Q: The target is 6,7-dimethyl-8-ribityllumazine synthase from Pseudomonadota.

Target sequence: MYNIAIVTSQFNEPVTHKLTAGAKDFFNQVSEKINVSDYFKVPGAVELPLFCSRLAKTKKYDAILMLGAVIYGETDHYDYVCQQVSYGCQQVALKYDIPVIFGILTCQTAELAFARVGGEKGNKGFSCAKALIETLDELALIE

Starting nanobody: QVQLQESGGGLVQPGGSLRLSCAASGTLSRNAATGWYRQAPGKERELVASIIGGDIPYYAESVEGRFTISRDNVKNTLYLQMNSLKPEDTAMYYCRDQGGFSWGQGTQVTVSS

Backbone model:
Amino acid sequence: MYNIAIVTSQFNEPVTHKLTAGAKDFFNQVSEKINVSDYFKVPGAVELPLFCSRLAKTKKYDAILMLGAVIYGETDHYDYVCQQVSYGCQQVALKYDIPVIFGILTCQTAELAFARVGGEKGNKGFSCAKALIETLDELALIE
Amino acid sequence: QVQLQESGGGLVQPGGSLRLSCAASGTLSRNAATGWYRQAPGKERELVASIIGGDIPYYAESVEGRFTISRDNVKNTLYLQMNSLKPEDTAMYYCRDQGGFSWGQGTQVTVSS
């Protein structure tokens, strides 16, 4: 049974709320595999790597799911934010030797983001929660 | 930097209605959420409603069905229609544009007999 932390960025709540709901739906379907699922919120996507690093440092969790949404358009920060969270996610996973699943939408438009949270492309939060469990199951085979 | 000014707050009886307005000094963000937050005395600021562009809103469970968020992109104004008001809705209401990283100064809503 796994201990999981889910950390959701509050930036773009109409999208990120649906990501968290999708993840919850998957974890409820596999509840027999889960001991603890703890849900946290941070102001924006750039806060995810540090917060998740602190969670990984506690050694309480077998894996972490990062959820967020970054939409291109209103500032020139888009590329920097995407780079920070992508690199930071990988760095936390490798430093603490646990899966840290990158469930952050980086989309050119709001329409593309909504398509991935229960629209015609399914729910990214659900699929990332599934990938997290599958990764843990595969890692357990390595010893 | 876009500045935001809320208006439309006041004292109202339970069951009443108010319409909040948030006038922006420039263009409201279209690809980031704009919305309303509230803070009651002794409590943390909480999200009430937000919308990306003019299309898809999110509502806190406590206000869903009673409040409606909308925006006028010509006037650069964000609105919150508040119906069936309850004493629990008493708070300072703030407008926020996440893309511009800006907050308004707030408008007080008081719901009491």

A: Every structure and outcome here reflects a computed view of the interface, not a laboratory measurement.

Q: With each chain numbered sequentially, what happens to affinity when Ile52→Arg is introduced into the binder's CDR2?

A: Predicted affinity falls sharply. Ile52 rests against the target's Asn12, Pro14 and Phe114, whereas the arginine variant cannot be placed with confidence. A long, charged side chain probably fits this largely nonpolar spot poorly. The starting design remains the incumbent.

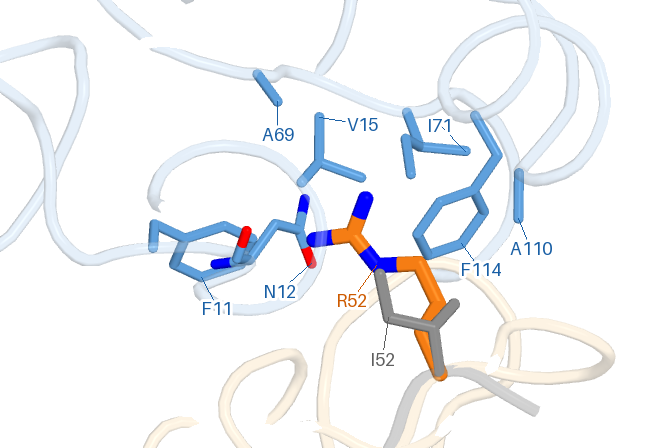
Ile52→Arg overlaid on the earlier pose near target Asn12, Val15, Ile71 and Phe114, with the old side chain gray, the new one orange and target residues blue. Only one of the repeated predictions is pictured each time, with dashes for its possible hydrogen bonds; some don't hold up in repeat predictions, and the text doesn't count them.

Q: Is the interaction likely to be reinforced by Asp55→Gly in CDR2?

A: Yes, it is predicted to be reinforced, and this becomes the incumbent. Neither residue touches the target consistently, and the binder's Ile56 even loses its contact with target Phe114. The contacts don't explain the gain, though glycine may let the loop bend more comfortably.

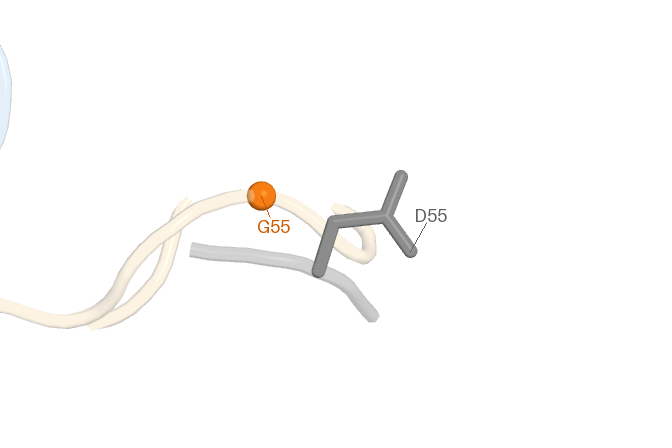
Asp55→Gly, with no target residue near enough to draw.

Q: If Gln98→Glu in CDR3 were the only difference from the incumbent, would binding remain the same?

A: No, it is expected to decrease. Gln98 packs against target Phe11 and hydrogen-bonds to Glu13 and the backbone of Gln10 and Asn12. Glutamate keeps only the Phe11 and Asn12 contacts. The binder's Tyr37 also loses its bond to Glu13, although its Ala32 gains contact with target Glu74. The likely trouble is swapping a hydrogen-bond donor for a negative charge beside another glutamate.

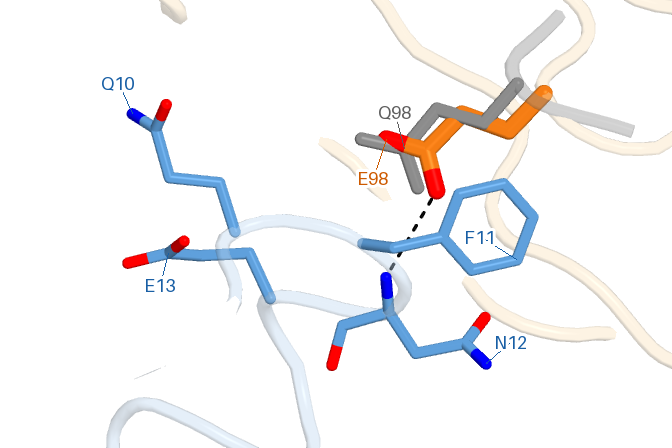
Gln98→Glu with target Gln10, Phe11, Asn12 and Glu13.

Q: Is complex formation favoured or disfavoured by Ala33→His in CDR1?

A: Strongly disfavoured, by prediction. Ala33 hydrogen-bonds through its backbone to target Asn12, and with histidine no reliable binding arrangement emerges. That bond needs a close approach, which a bulky ring plausibly obstructs.

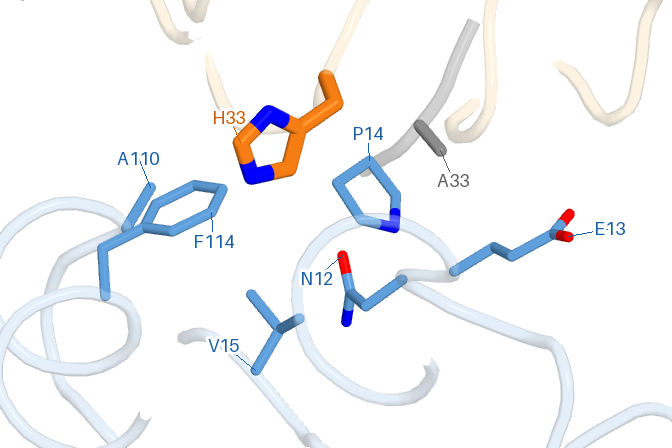
Ala33→His near target Asn12, Glu13, Pro14 and Val15.

Q: What does Gly99→Ser in CDR3 do to affinity?

A: Modelled affinity falls. Gly99 only grazes target Phe11, and serine brushes Phe11, Glu74 and Thr75 without forming a steady hydrogen bond. The contacts offer no clear cause, but serine may restrict the backbone while giving little in return.

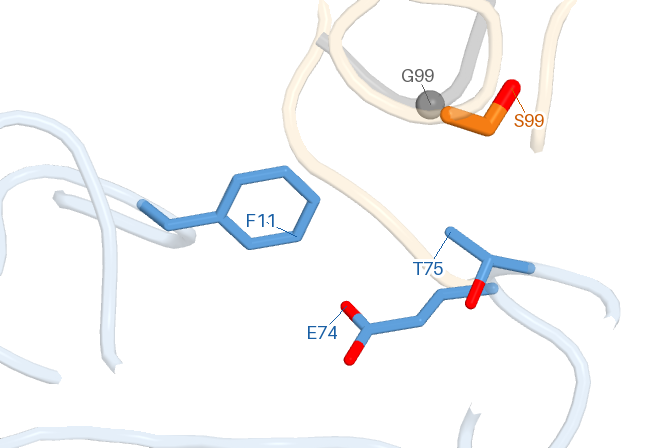
Gly99→Ser with target Phe11, Glu74 and Thr75.

Q: Is Ile52→Leu in CDR2 likely to reinforce the interaction?

A: Yes, the prediction is a stronger interaction. In the incumbent, Ile52 lies against target Asn12, Pro14 and Ile71. Leucine keeps these and also reaches Ala110 and Phe114. It is similarly hydrophobic but branches farther from the backbone, which seems to fill this patch better without the charge that arginine brings. Leu52 joins Gly55 in the incumbent.

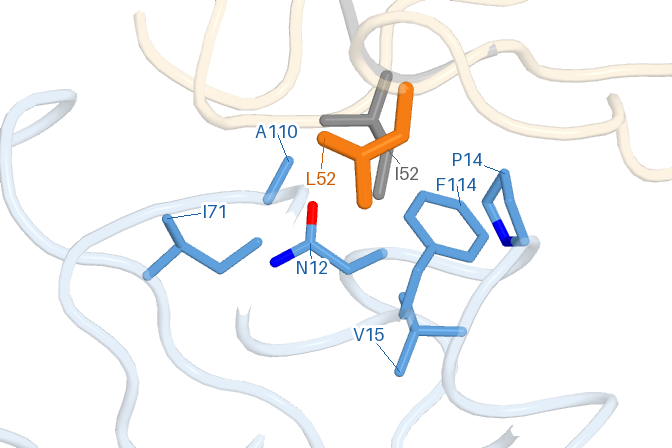
Ile52→Leu among target Asn12, Pro14, Val15, Ile71, Ala110 and Phe114.

Q: With Tyr58→Phe in CDR2 as the only change, would binding stay the same?

A: Yes, it is expected to stay about the same. Both rings lie against Glu13, Pro14 and His17 on a target helix, so the tyrosine hydroxyl appears to contribute little. The incumbent keeps Tyr58.

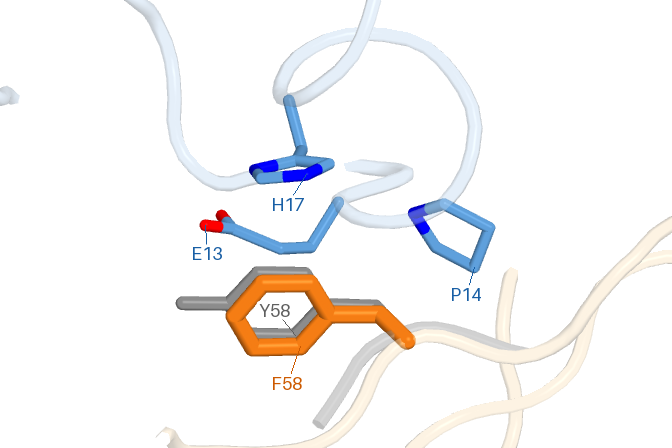
Tyr58→Phe beside target Glu13, Pro14 and His17.

Q: Does Tyr58→Leu at that position favour or disfavour complex formation?

A: It favours it in the prediction, and Leu58 is carried forward. Leucine meets the same target residues, Glu13, Pro14 and His17, so new contacts don't account for the gain. A smaller, more flexible hydrophobic group may settle against the helix better than either flat ring.

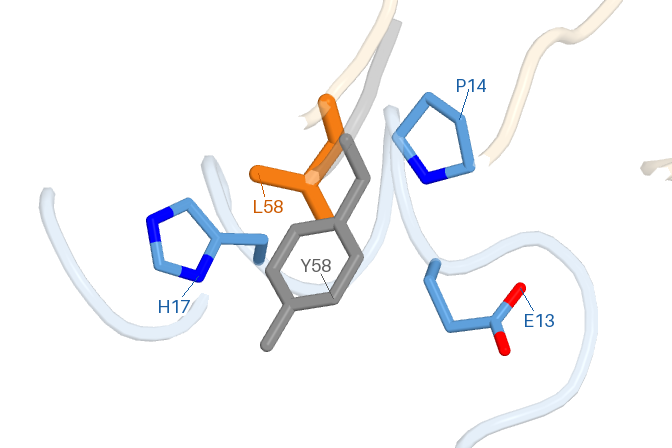
Tyr58→Leu beside target Glu13, Pro14 and His17.

Q: What happens to affinity when Gly54→Asp and Ile56→Pro enter CDR2 together?

A: Computed affinity rises, and the incumbent takes both. Position 54 has no lasting target contact before or after. Ile56 only skims target Pro14, while proline packs against Phe114. Elsewhere, the binder's Asn31 gains a hydrogen bond to the backbone of target Ala110, and its Leu52 reaches target Val15. Proline may stiffen the loop in a useful shape, but this step cannot credit either mutation alone.

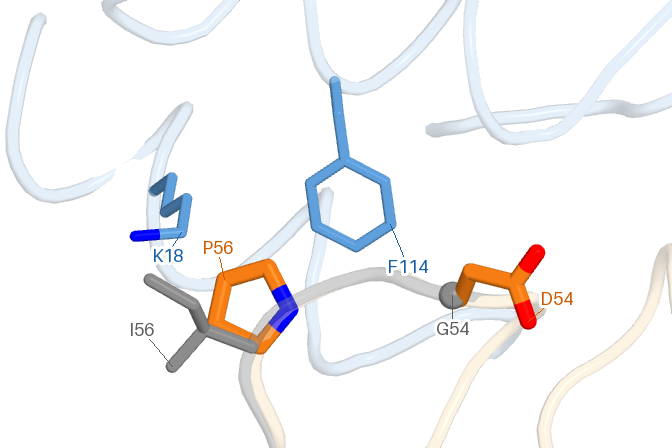
Gly54→Asp and Ile56→Pro with target Lys18 and Phe114.

Q: Is the interaction likely to be reinforced by Leu58→Ser in CDR2?

A: No, it is predicted to be severely undermined. Serine hydrogen-bonds to target Glu13 and still touches Pro14, but gives up leucine's packing against Glu13 and His17. The binder also loses the bonds from its Ser50 to target Glu13 and from its Gln98 to the target's Gln10 backbone. A small polar group apparently cannot replace the cover that leucine or a ring provides.

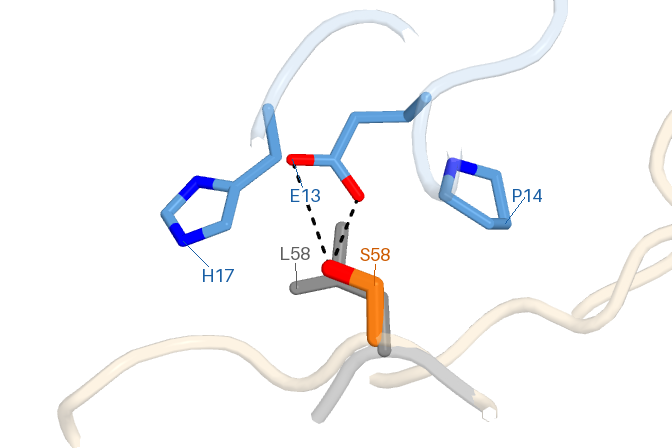
Leu58→Ser beside target Glu13, Pro14 and His17.

Q: If only Gly55→Ala in CDR2 set a design apart from the incumbent, would binding be unchanged?

A: No, modelled binding decreases. Alanine presses against target Phe114, which glycine only grazes, but the binder's Pro56 loses its own contact there. Its Leu52 also lets go of target Val15, and its Ser50 of target Glu13. Since glycine fares better than both aspartate and alanine, the loop may need a residue with no side chain here.

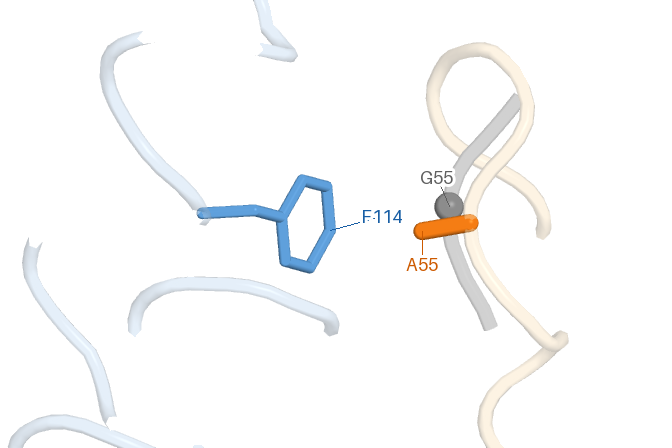
Gly55→Ala next to target Phe114.

Q: Is complex formation favoured or disfavoured by Pro56→Val with Leu58→Ile, both in CDR2?

A: The prediction has it heavily disfavoured. Valine loses proline's packing against target Phe114 and only brushes Pro14, while isoleucine keeps leucine's contacts with target Glu13, Pro14 and His17. Both newcomers branch close to the backbone and might alter the loop's fit. The visible loss is at position 56, but the blame cannot be divided.

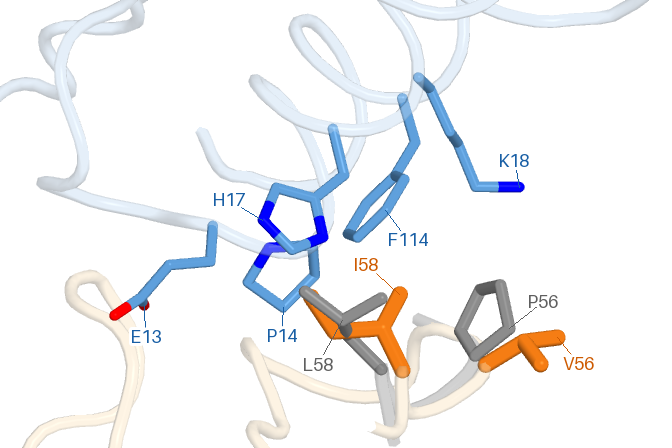
Pro56→Val and Leu58→Ile with target Glu13, Pro14, His17, Lys18 and Phe114.

Q: How does affinity respond to Asn31→Ile in CDR1?

A: Predicted affinity drops. Asn31 packs against target Ile71 and Glu74, hydrogen-bonds to the backbone of Tyr72 and Ala110, and bonds to Glu74 through its own backbone. Isoleucine touches Ile71, Gly73 and Glu74 but makes none of those bonds, and the binder's Leu52 loses target Val15. The target's backbone here seems to need a polar partner.

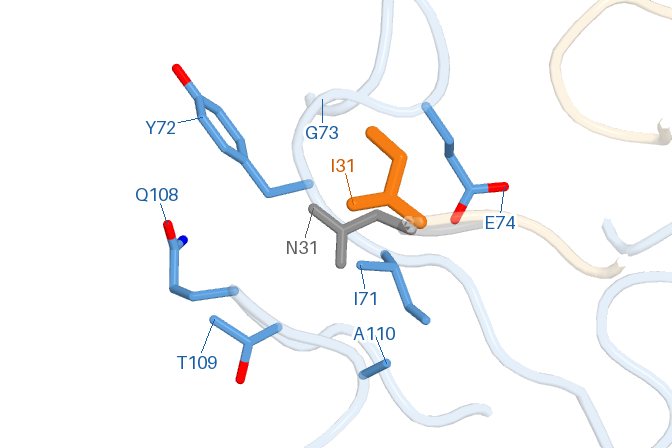
Asn31→Ile near target Ile71, Tyr72, Gly73, Glu74 and Ala110.

Q: Is Ala33→Ser in CDR1 likely to strengthen the interaction?

A: No, the prediction leaves it about as it is, so Ala33 stays. Serine preserves the backbone bond to target Asn12, suggesting that a small residue fits where histidine does not. The binder's Asn31 and Ser50 lose their bonds to target Ala110 and Glu13 respectively, without evident cost.

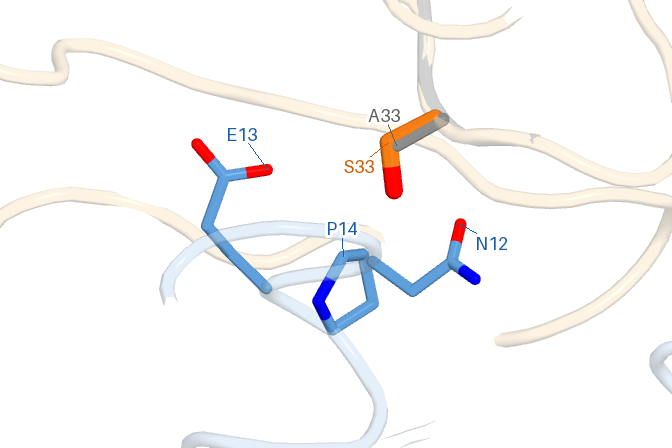
Ala33→Ser with target Asn12, Glu13 and Pro14.

Q: If Ala32→His in CDR1 and Ser50→Asn in CDR2 were the only differences, would binding remain the same?

A: No, it is expected to decrease greatly. Ala32 sits against target Phe11 and Glu74, and histidine retains only Phe11. Asparagine keeps serine's bond to target Glu13 and its contact with Pro14, while the binder's Gln98 loses its bond to the target's Gln10 backbone. Both side chains grow, so crowding is plausible, but neither mutation is tested alone.

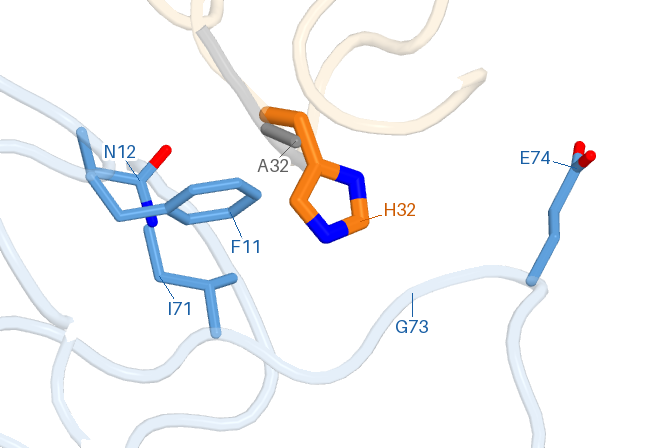
Ala32→His near target Phe11, Asn12, Ile71, Gly73 and Glu74.

Q: Which design comes out best overall?

A: The one carrying Ile52→Leu, Gly54→Asp, Asp55→Gly, Ile56→Pro and Tyr58→Leu, all in CDR2. Its interface is modelled with confidence, and it is predicted to bind far better than the start.

Final sequence: QVQLQESGGGLVQPGGSLRLSCAASGTLSRNAATGWYRQAPGKERELVASILGDGPPLYAESVEGRFTISRDNVKNTLYLQMNSLKPEDTAMYYCRDQGGFSWGQGTQVTVSS

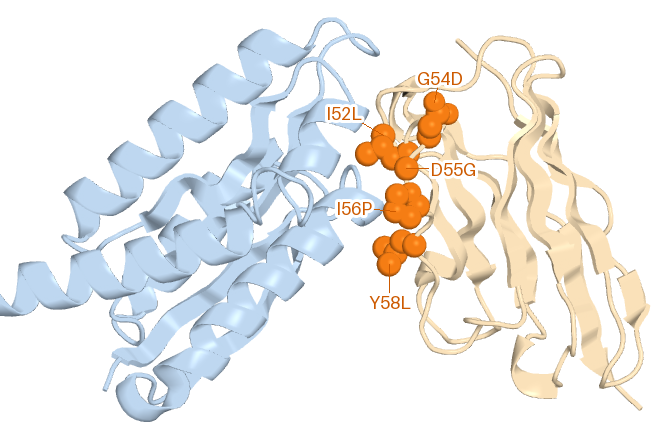
The final complex, with the target pale blue, the binder pale orange and side chains that differ from the start as orange spheres.

Q: What does this target want from a binder?

A: The predictions favour hydrophobic side chains of the right shape in CDR2. The binder's Leu52 fills the patch around target Pro14, Val15, Ile71, Ala110 and Phe114, and its Leu58 covers target Glu13, Pro14 and His17. Between them, glycine is preferred at 55, and Pro56, supported only in combination with Asp54, meets target Phe114.

Around that core they favour neutral hydrogen-bonding groups: the binder's Asn31 for the target backbone at Tyr72 and Ala110, and its Gln98 for target Gln10, Asn12 and Glu13. The binder's Tyr37 and Ser50 also bond to Glu13, and its Ser29 to target Glu74. Binder position 33 does best small, and 99 as glycine.

They argue against arginine at binder position 52, a negative charge at 98, bulk at 33, a small polar residue at 58 and a hydrophobic replacement for Asn31. Enlarging 32 and 50 together, or pairing Val56 with Ile58, is also predicted to be costly.